A loop leucine of the molybdopterin synthase sulfur carrier subunit from Oomycota lay where the two chains of an antibody Fv met this target, and both chains touched it. Every structure and outcome below reflects how a structure prediction model saw the interface, and none was measured in a laboratory.

Target sequence: MKIKVLYFASAREEIGLREEKLELPETDDKGVITLASLRRLLMDKYPQATATIESITLARNLEYSEDDVALQDGDEVALIPPISGG

Starting Fv: VH: QITLKESGPTLVKPTQTLTLTCTVSGFSLTSYLVNWIRQPPGKALEWLGVIYYSGKADYNAAFMSRLTITKDNSKNQVVLTMNNMDPVDTATYYCARLARRDFEIWLDYWGQGTLVTVSS VL: DIQMTQSPSSLSASVGDRVTITCKASQDTDFAVAWYQQKPGKAPKLLIYDDSTRATGVPDRFSGSGYGTDFTFTISSLQPEDIATYFCQQQLLGHATFGQGTKLEIK

Computed backbone of the complex, before any changes:
């Protein structure tokens, strides 16, 4: 499957990209590829941003989503760090 | 033709519950998000909340204790329910469609709005 | 939460003038800004989205730009029909934050 990942604010700065396209298998040895799978992949790919990636709630197709949500071909996933100042 | 139209009571008494319906046409609620926004007379716009593709909603923290947004995709309706109305809640209430490109997002179509007066 | 501070709150200008309205975000979020025109008794109408992209049918005299927390909306040559209140807005997923508006009048 092909997905687009978008990086915002401190995630963009730490990773050094605004976006990237990833090609992922439809399944792995743990079953369906989920947001949790993507989170682990990104933490391995960008060790300089591990703390940020681990703590972020991922947004799939504009909706904040739980890590157990399955990815599908054409999905857009954003890393949006929490906005302080509330 | 893309349209949104707010409907419901225009006069509500203090402490009562307001229910407004946004009826949409020309697009599917499975393909677009809808926001509720209000504007007190002569004042700035206030975002109330959004209904996502999944039917889950997010709310402005200032209103979340008394605000519920739901939708019915087959009826093309998004429903705002606001409990415990107060005279300060007098405003024009709008629903608006959220358009996007990737995660760049904006409100491209707005309903005409409906003025809701909370009687004193 | 993000605050959008819009200035000026009101503005009076002559036909043909260049008009500039600004919005400042309280934090740099990387999200773009949209600009809306609202005439009295009417719903807002989208003019500019993604900082600088004109919506369909919006005249070339309307433009926008942004950098960091600073966003600018410009009317290059003011026309009589441009009398309205103008709002900026930043959307963070489902959460919208609006500027307080700028009332534009013709001298």

Binder residues carry the prefix H: (heavy) or L: (light), and target residues have none. Numbering is sequential along each chain. Each candidate was made from the parent, the best design up to that point.

The first candidate changed F to V at position H:103, in CDR-H3, where the ring had contacted L6, F8, A59, N61, L62, E76, V77 and A78. Predicted recognition of the target was poorer. The variant could not be placed reliably, perhaps because valine was too short to span this largely nonpolar patch.

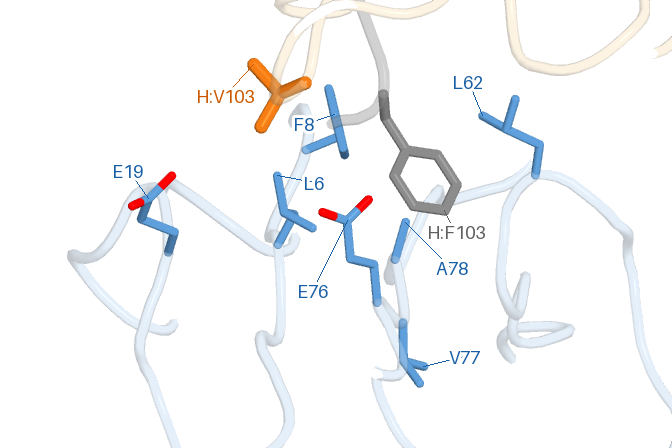
F to V at H:103, overlaid on the parent's pose near L6, F8, L62 and A78, with the old side chain gray, the new one orange and target residues blue. Only one of the repeated predictions is pictured each time, with dashes for its possible hydrogen bonds; the text counts only contacts that most of the models share.

Q to L at position L:27 replaced a CDR-L1 glutamine that touched I83 and S84 and hydrogen-bonded to the S84 backbone. Computationally, this candidate bound comparably to the parent, which was retained. Leucine still met I83, although L:F31 lost I80. The hydrogen bond appeared dispensable.

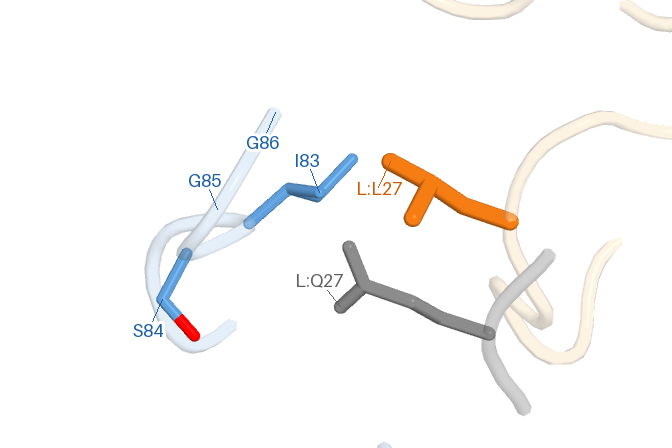
Q to L at L:27, beside I83, S84 and G85.

In CDR-L3, L to I at position L:92 was paired with H to T at position L:95. The leucine had rested on I83, and the histidine had no persistent contact. According to the prediction, the candidate bound better, and it became the parent. Isoleucine kept I83, while threonine found no steady partner. Nearby L:L93 traded A59 and I80 for E63 and a hydrogen bond from its backbone to Y64, suggesting that one or both mutations had repositioned the loop.

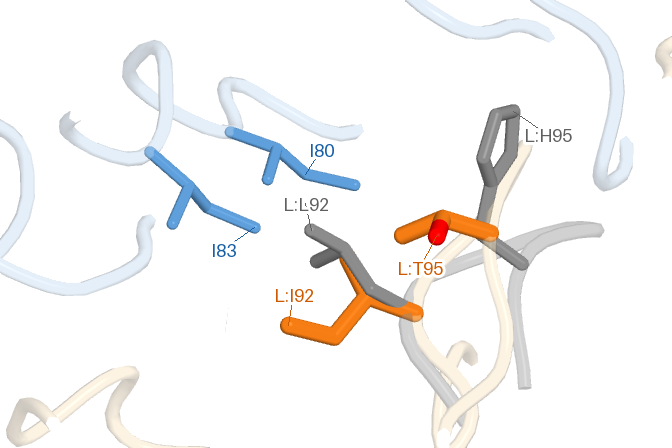
L to I at L:92 and H to T at L:95, near I80 and I83.

Y to L at position H:52 and S to Y at position H:54 altered two CDR-H2 contacts with E63, the tyrosine's packing and the serine's hydrogen bond. The result was a worse predicted binder. Leucine still touched E63, but the new tyrosine bonded to N61, and L:L93 lost its bond to Y64. A small donor may suit the E63 carboxylate, though neither mutation was tested alone.

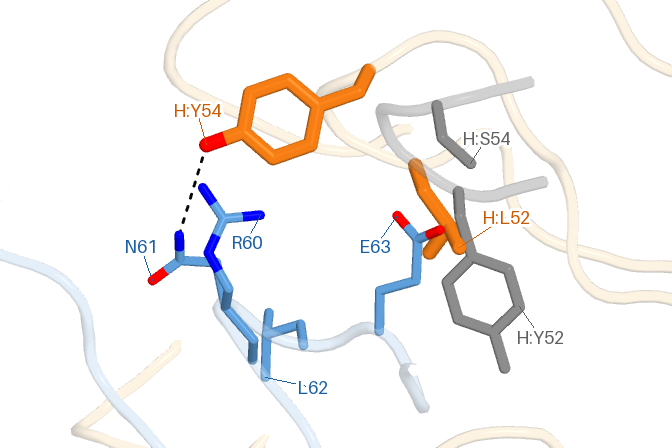
Y to L at H:52 and S to Y at H:54, facing N61, L62 and E63.

D to I at position L:30 replaced a CDR-L1 aspartate that touched A9, hydrogen-bonded to its backbone and formed a salt bridge with R12. The complex was expected to form far less readily. Isoleucine lay against F8, and the bonds from L:Q27 to S84 and L:L93 to Y64 disappeared. Nonpolar packing apparently could not replace the carboxylate's polar anchoring.

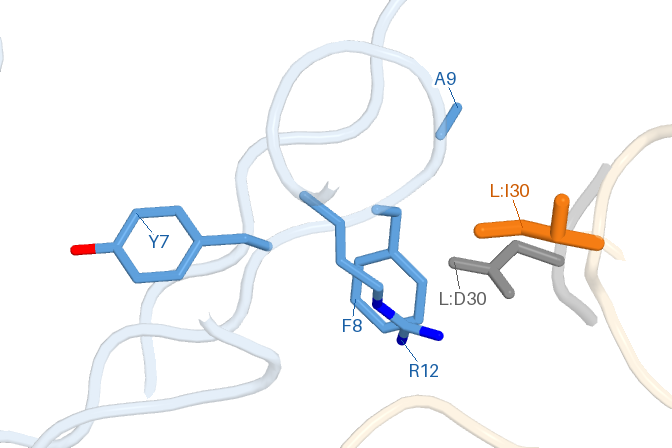
D to I at L:30, near F8, A9 and R12.

Next door, F to T at position L:31 exchanged a ring that lay against F8 and I80. Modelled recognition was much poorer. Threonine made no lasting contact, probably lacking the reach to cover these hydrophobic side chains, and the L:L93 bond to Y64 was lost.

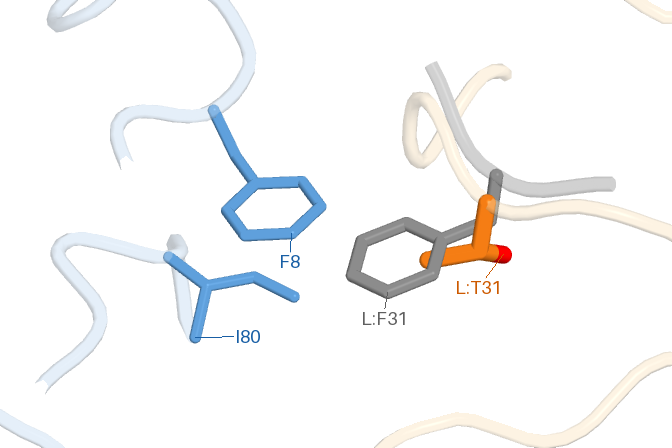
F to T at L:31, opposite F8 and I80.

L to V at position H:29 shortened a CDR-H1 residue with no regular target contact. Computed binding was comparable to that of the parent, which stayed. Valine likewise did not engage the target, a likely reason for the tolerance.

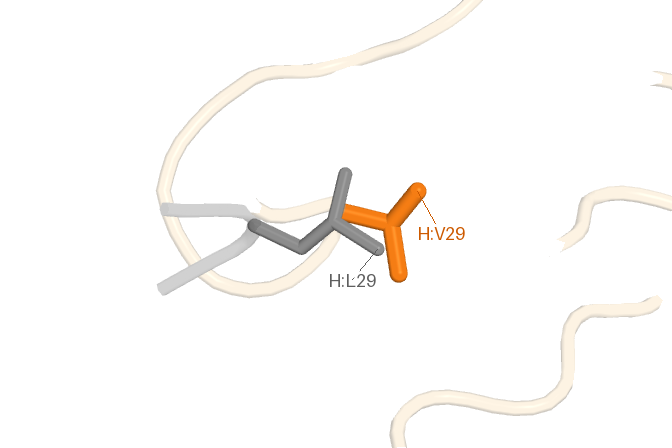
L to V at H:29, with no target residue close enough to show.

Y to L at position H:53 came with the reversion I to L at position L:92. These residues had touched L62 and I83, respectively. The candidate was predicted to bind worse than the parent. H:L53 met N61 and L:L92 kept I83, while H:D102 lost L6 and its proximity to E76, and H:F103 lost A59. The heavy chain may have shifted, but the cost could not be assigned to either mutation.

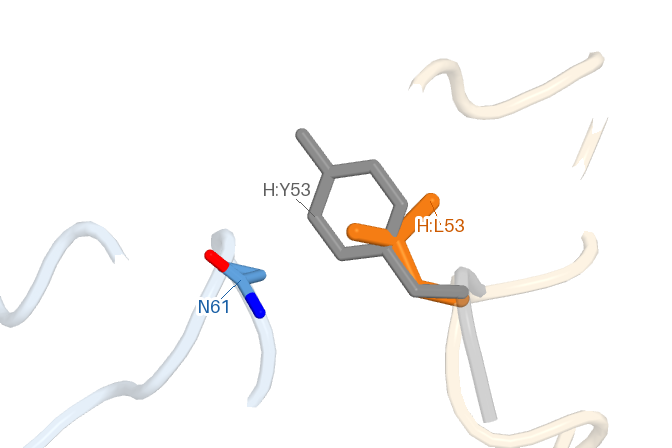
Y to L at H:53, near N61, with the parent overlaid on the new pose.

F to V at position H:103 was then applied to the current parent, whose ring contacted L6, F8, A59, L62, E76, V77 and A78. This gave a far worse binder in the prediction. Valine reached only L6 and F8, and a new salt bridge between H:K56 and E63 seemingly could not offset the missing packing.

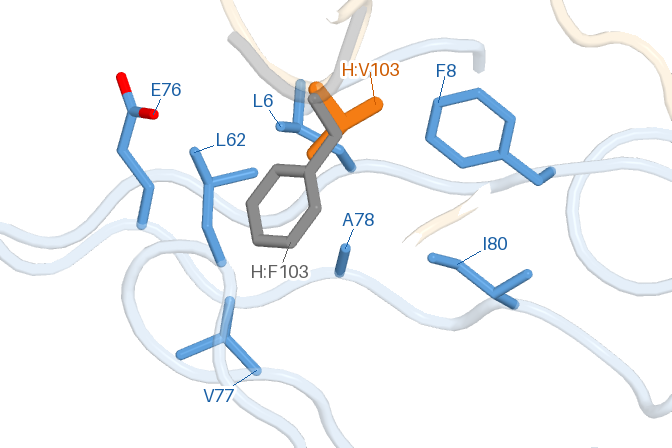
F to V at H:103, among L6, F8, L62, E76 and A78.

F to Y at position H:103 added a hydroxyl to the same ring on the same patch. The complex was expected to form more readily, and this candidate became the parent. Tyrosine kept all the packing except that with V77 and made hydrogen bonds to the backbone of A59, N61, L62 and E76. It probably satisfied main-chain polar groups at the patch's edge while still covering the nonpolar surface.

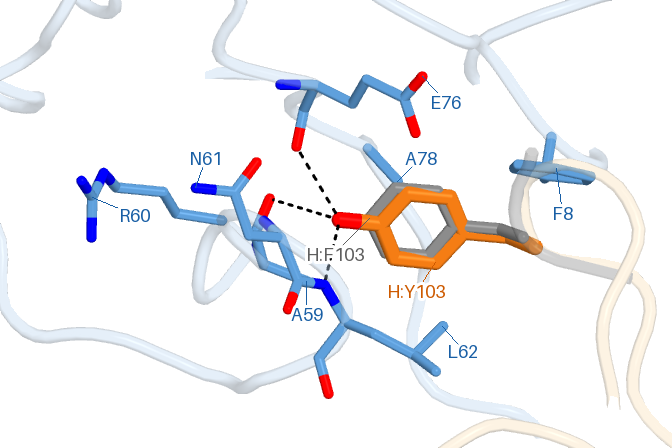
F to Y at H:103, among A59, N61, L62 and E76.

Y to G at position H:52 was combined with Q to A at position L:27. The tyrosine had leaned on E63, and the glutamine had touched I83 and bonded to its backbone. Predicted recognition was poorer. Glycine only grazed E63, and alanine had no stable contact. The H:Y53 backbone gained a bond to E63, but H:I105 lost L62 and L:L93 lost E63. Reduced contact surface at either site was a plausible cause.

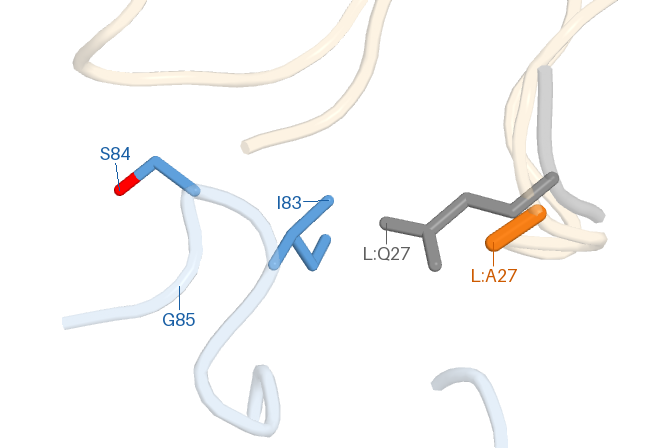
Q to A at L:27, beside I83, S84 and G85.

S to R at position H:54 accompanied L to F at position L:93. The serine had hydrogen-bonded to E63, while the leucine had lain along L62, E63 and Y64, its backbone bonded to Y64. Computationally, binding compared very unfavorably with the parent's. No dependable arrangement emerged, so crowding by either larger side chain remained a conjecture.

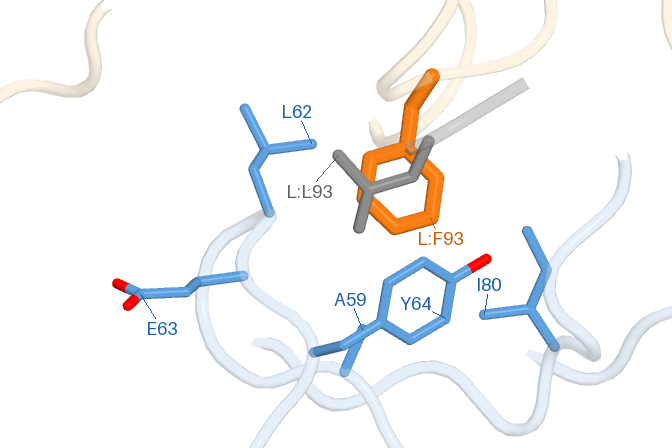
L to F at L:93, near L62, E63 and Y64.

In CDR-H3, R to H at position H:100 was joined by I to L at position H:105. Both old residues had touched L62, and the arginine had formed a salt bridge with E76. The candidate was predicted to bind far better and became the parent. Histidine kept L62 without the salt bridge, and leucine only brushed it. H:L33 lost L62, and L:D30 lost its packing against R12. These contacts did not explain the gain, which belonged to the pair.

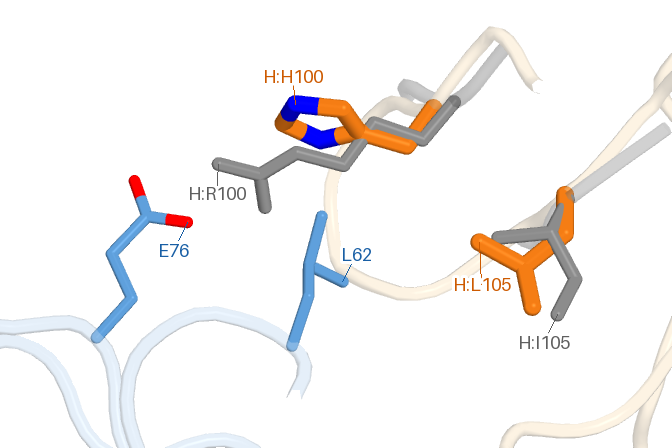
R to H at H:100 and I to L at H:105, near L62 and E76.

H to M at position H:100 and L to W at position L:93 replaced two residues touching L62, the leucine also engaging E63 and Y64. The outcome was a much worse predicted binder, with no trustworthy placement on the target. An aromatic ring may again have been too bulky at L:93, although methionine could also have been responsible.

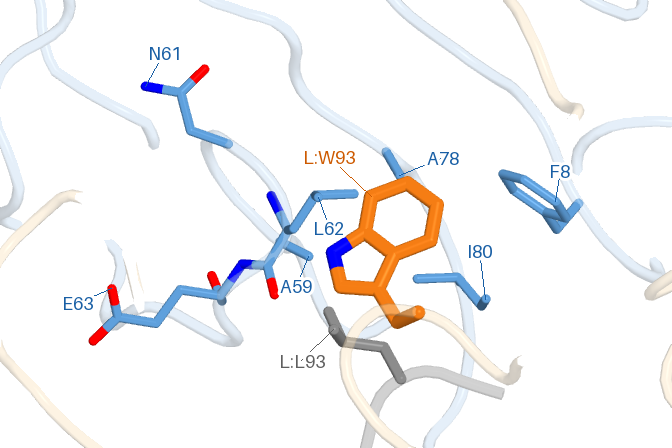
L to W at L:93, among A59, L62, E63 and I80.

T to F at position L:29 enlarged a residue that skimmed A9 and I83. The complex was expected to form about as readily, and the parent stood. Phenylalanine settled against I83 and L:D30 regained packing with R12, but L:I2 and L:Q27 lost I83, suggesting a roughly even exchange.

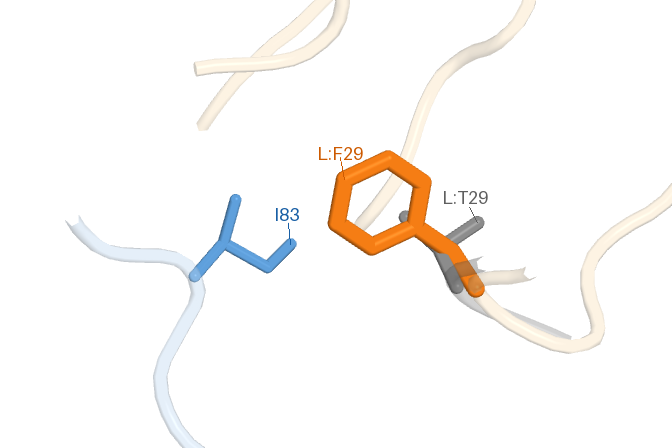
T to F at L:29, beside I83.

T to M at position L:95 changed a residue now in marginal contact with I83. Modelled recognition was essentially unchanged, and the mutation was not kept. Methionine remained just as peripheral, which probably explained the indifference, while L:T29 replaced L:Q27 against I83.

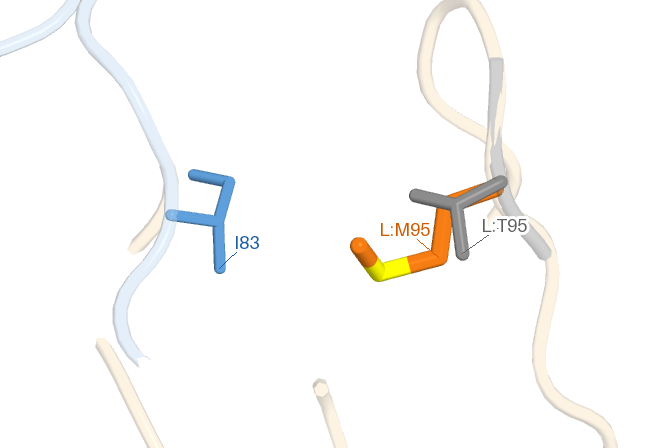
T to M at L:95, near I83.

Q to V at position L:27 replaced the glutamine that touched I83 and bonded to the S84 backbone. Computed binding was similar to that of the parent, which was retained. Valine kept I83 and L:T29 joined it there, again suggesting that the hydrogen bond contributed little.

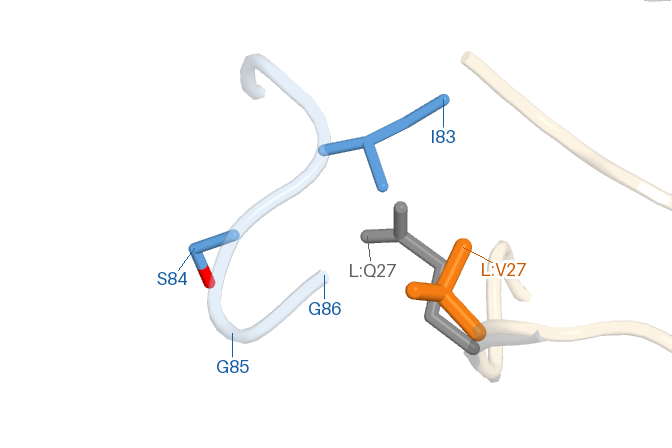
Q to V at L:27, beside I83, S84 and G85.

The best design carried L:I92, L:T95, H:H100, H:Y103 and H:L105. It had a confidently modelled interface and was predicted to bind far better than the starting Fv.

Final Fv: VH: QITLKESGPTLVKPTQTLTLTCTVSGFSLTSYLVNWIRQPPGKALEWLGVIYYSGKADYNAAFMSRLTITKDNSKNQVVLTMNNMDPVDTATYYCARLAHRDYELWLDYWGQGTLVTVSS VL: DIQMTQSPSSLSASVGDRVTITCKASQDTDFAVAWYQQKPGKAPKLLIYDDSTRATGVPDRFSGSGYGTDFTFTISSLQPEDIATYFCQQQILGTATFGQGTKLEIK

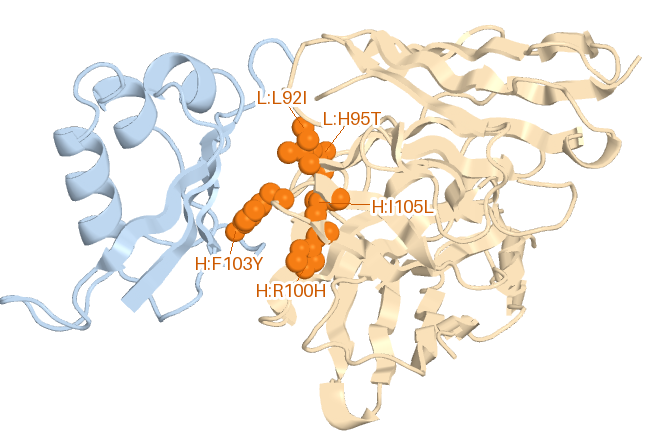
The final complex, with the target pale blue, the binder pale orange and side chains that differ from the start as orange spheres.

Overall, the predictions favored an aromatic residue at H:103 over L6, F8, L62 and A78, preferably a tyrosine able to bond to the surrounding backbone. They also favored a carboxylate at L:30 for A9 and R12, and a large hydrophobic ring at L:31 for F8 and I80. Evidence from paired mutations supported surrounding the L62 to Y64 loop with H:Y52, H:Y53, a small donor at H:54 and leucine at L:93, and combining H:H100 with H:L105 and L:I92 with L:T95. Near I83, single hydrophobic substitutions at L:27, L:29 and L:95 made little difference. The changes to avoid were small side chains at H:103 or L:31, loss of the L:30 carboxylate and, less certainly, added bulk at H:54 or L:93.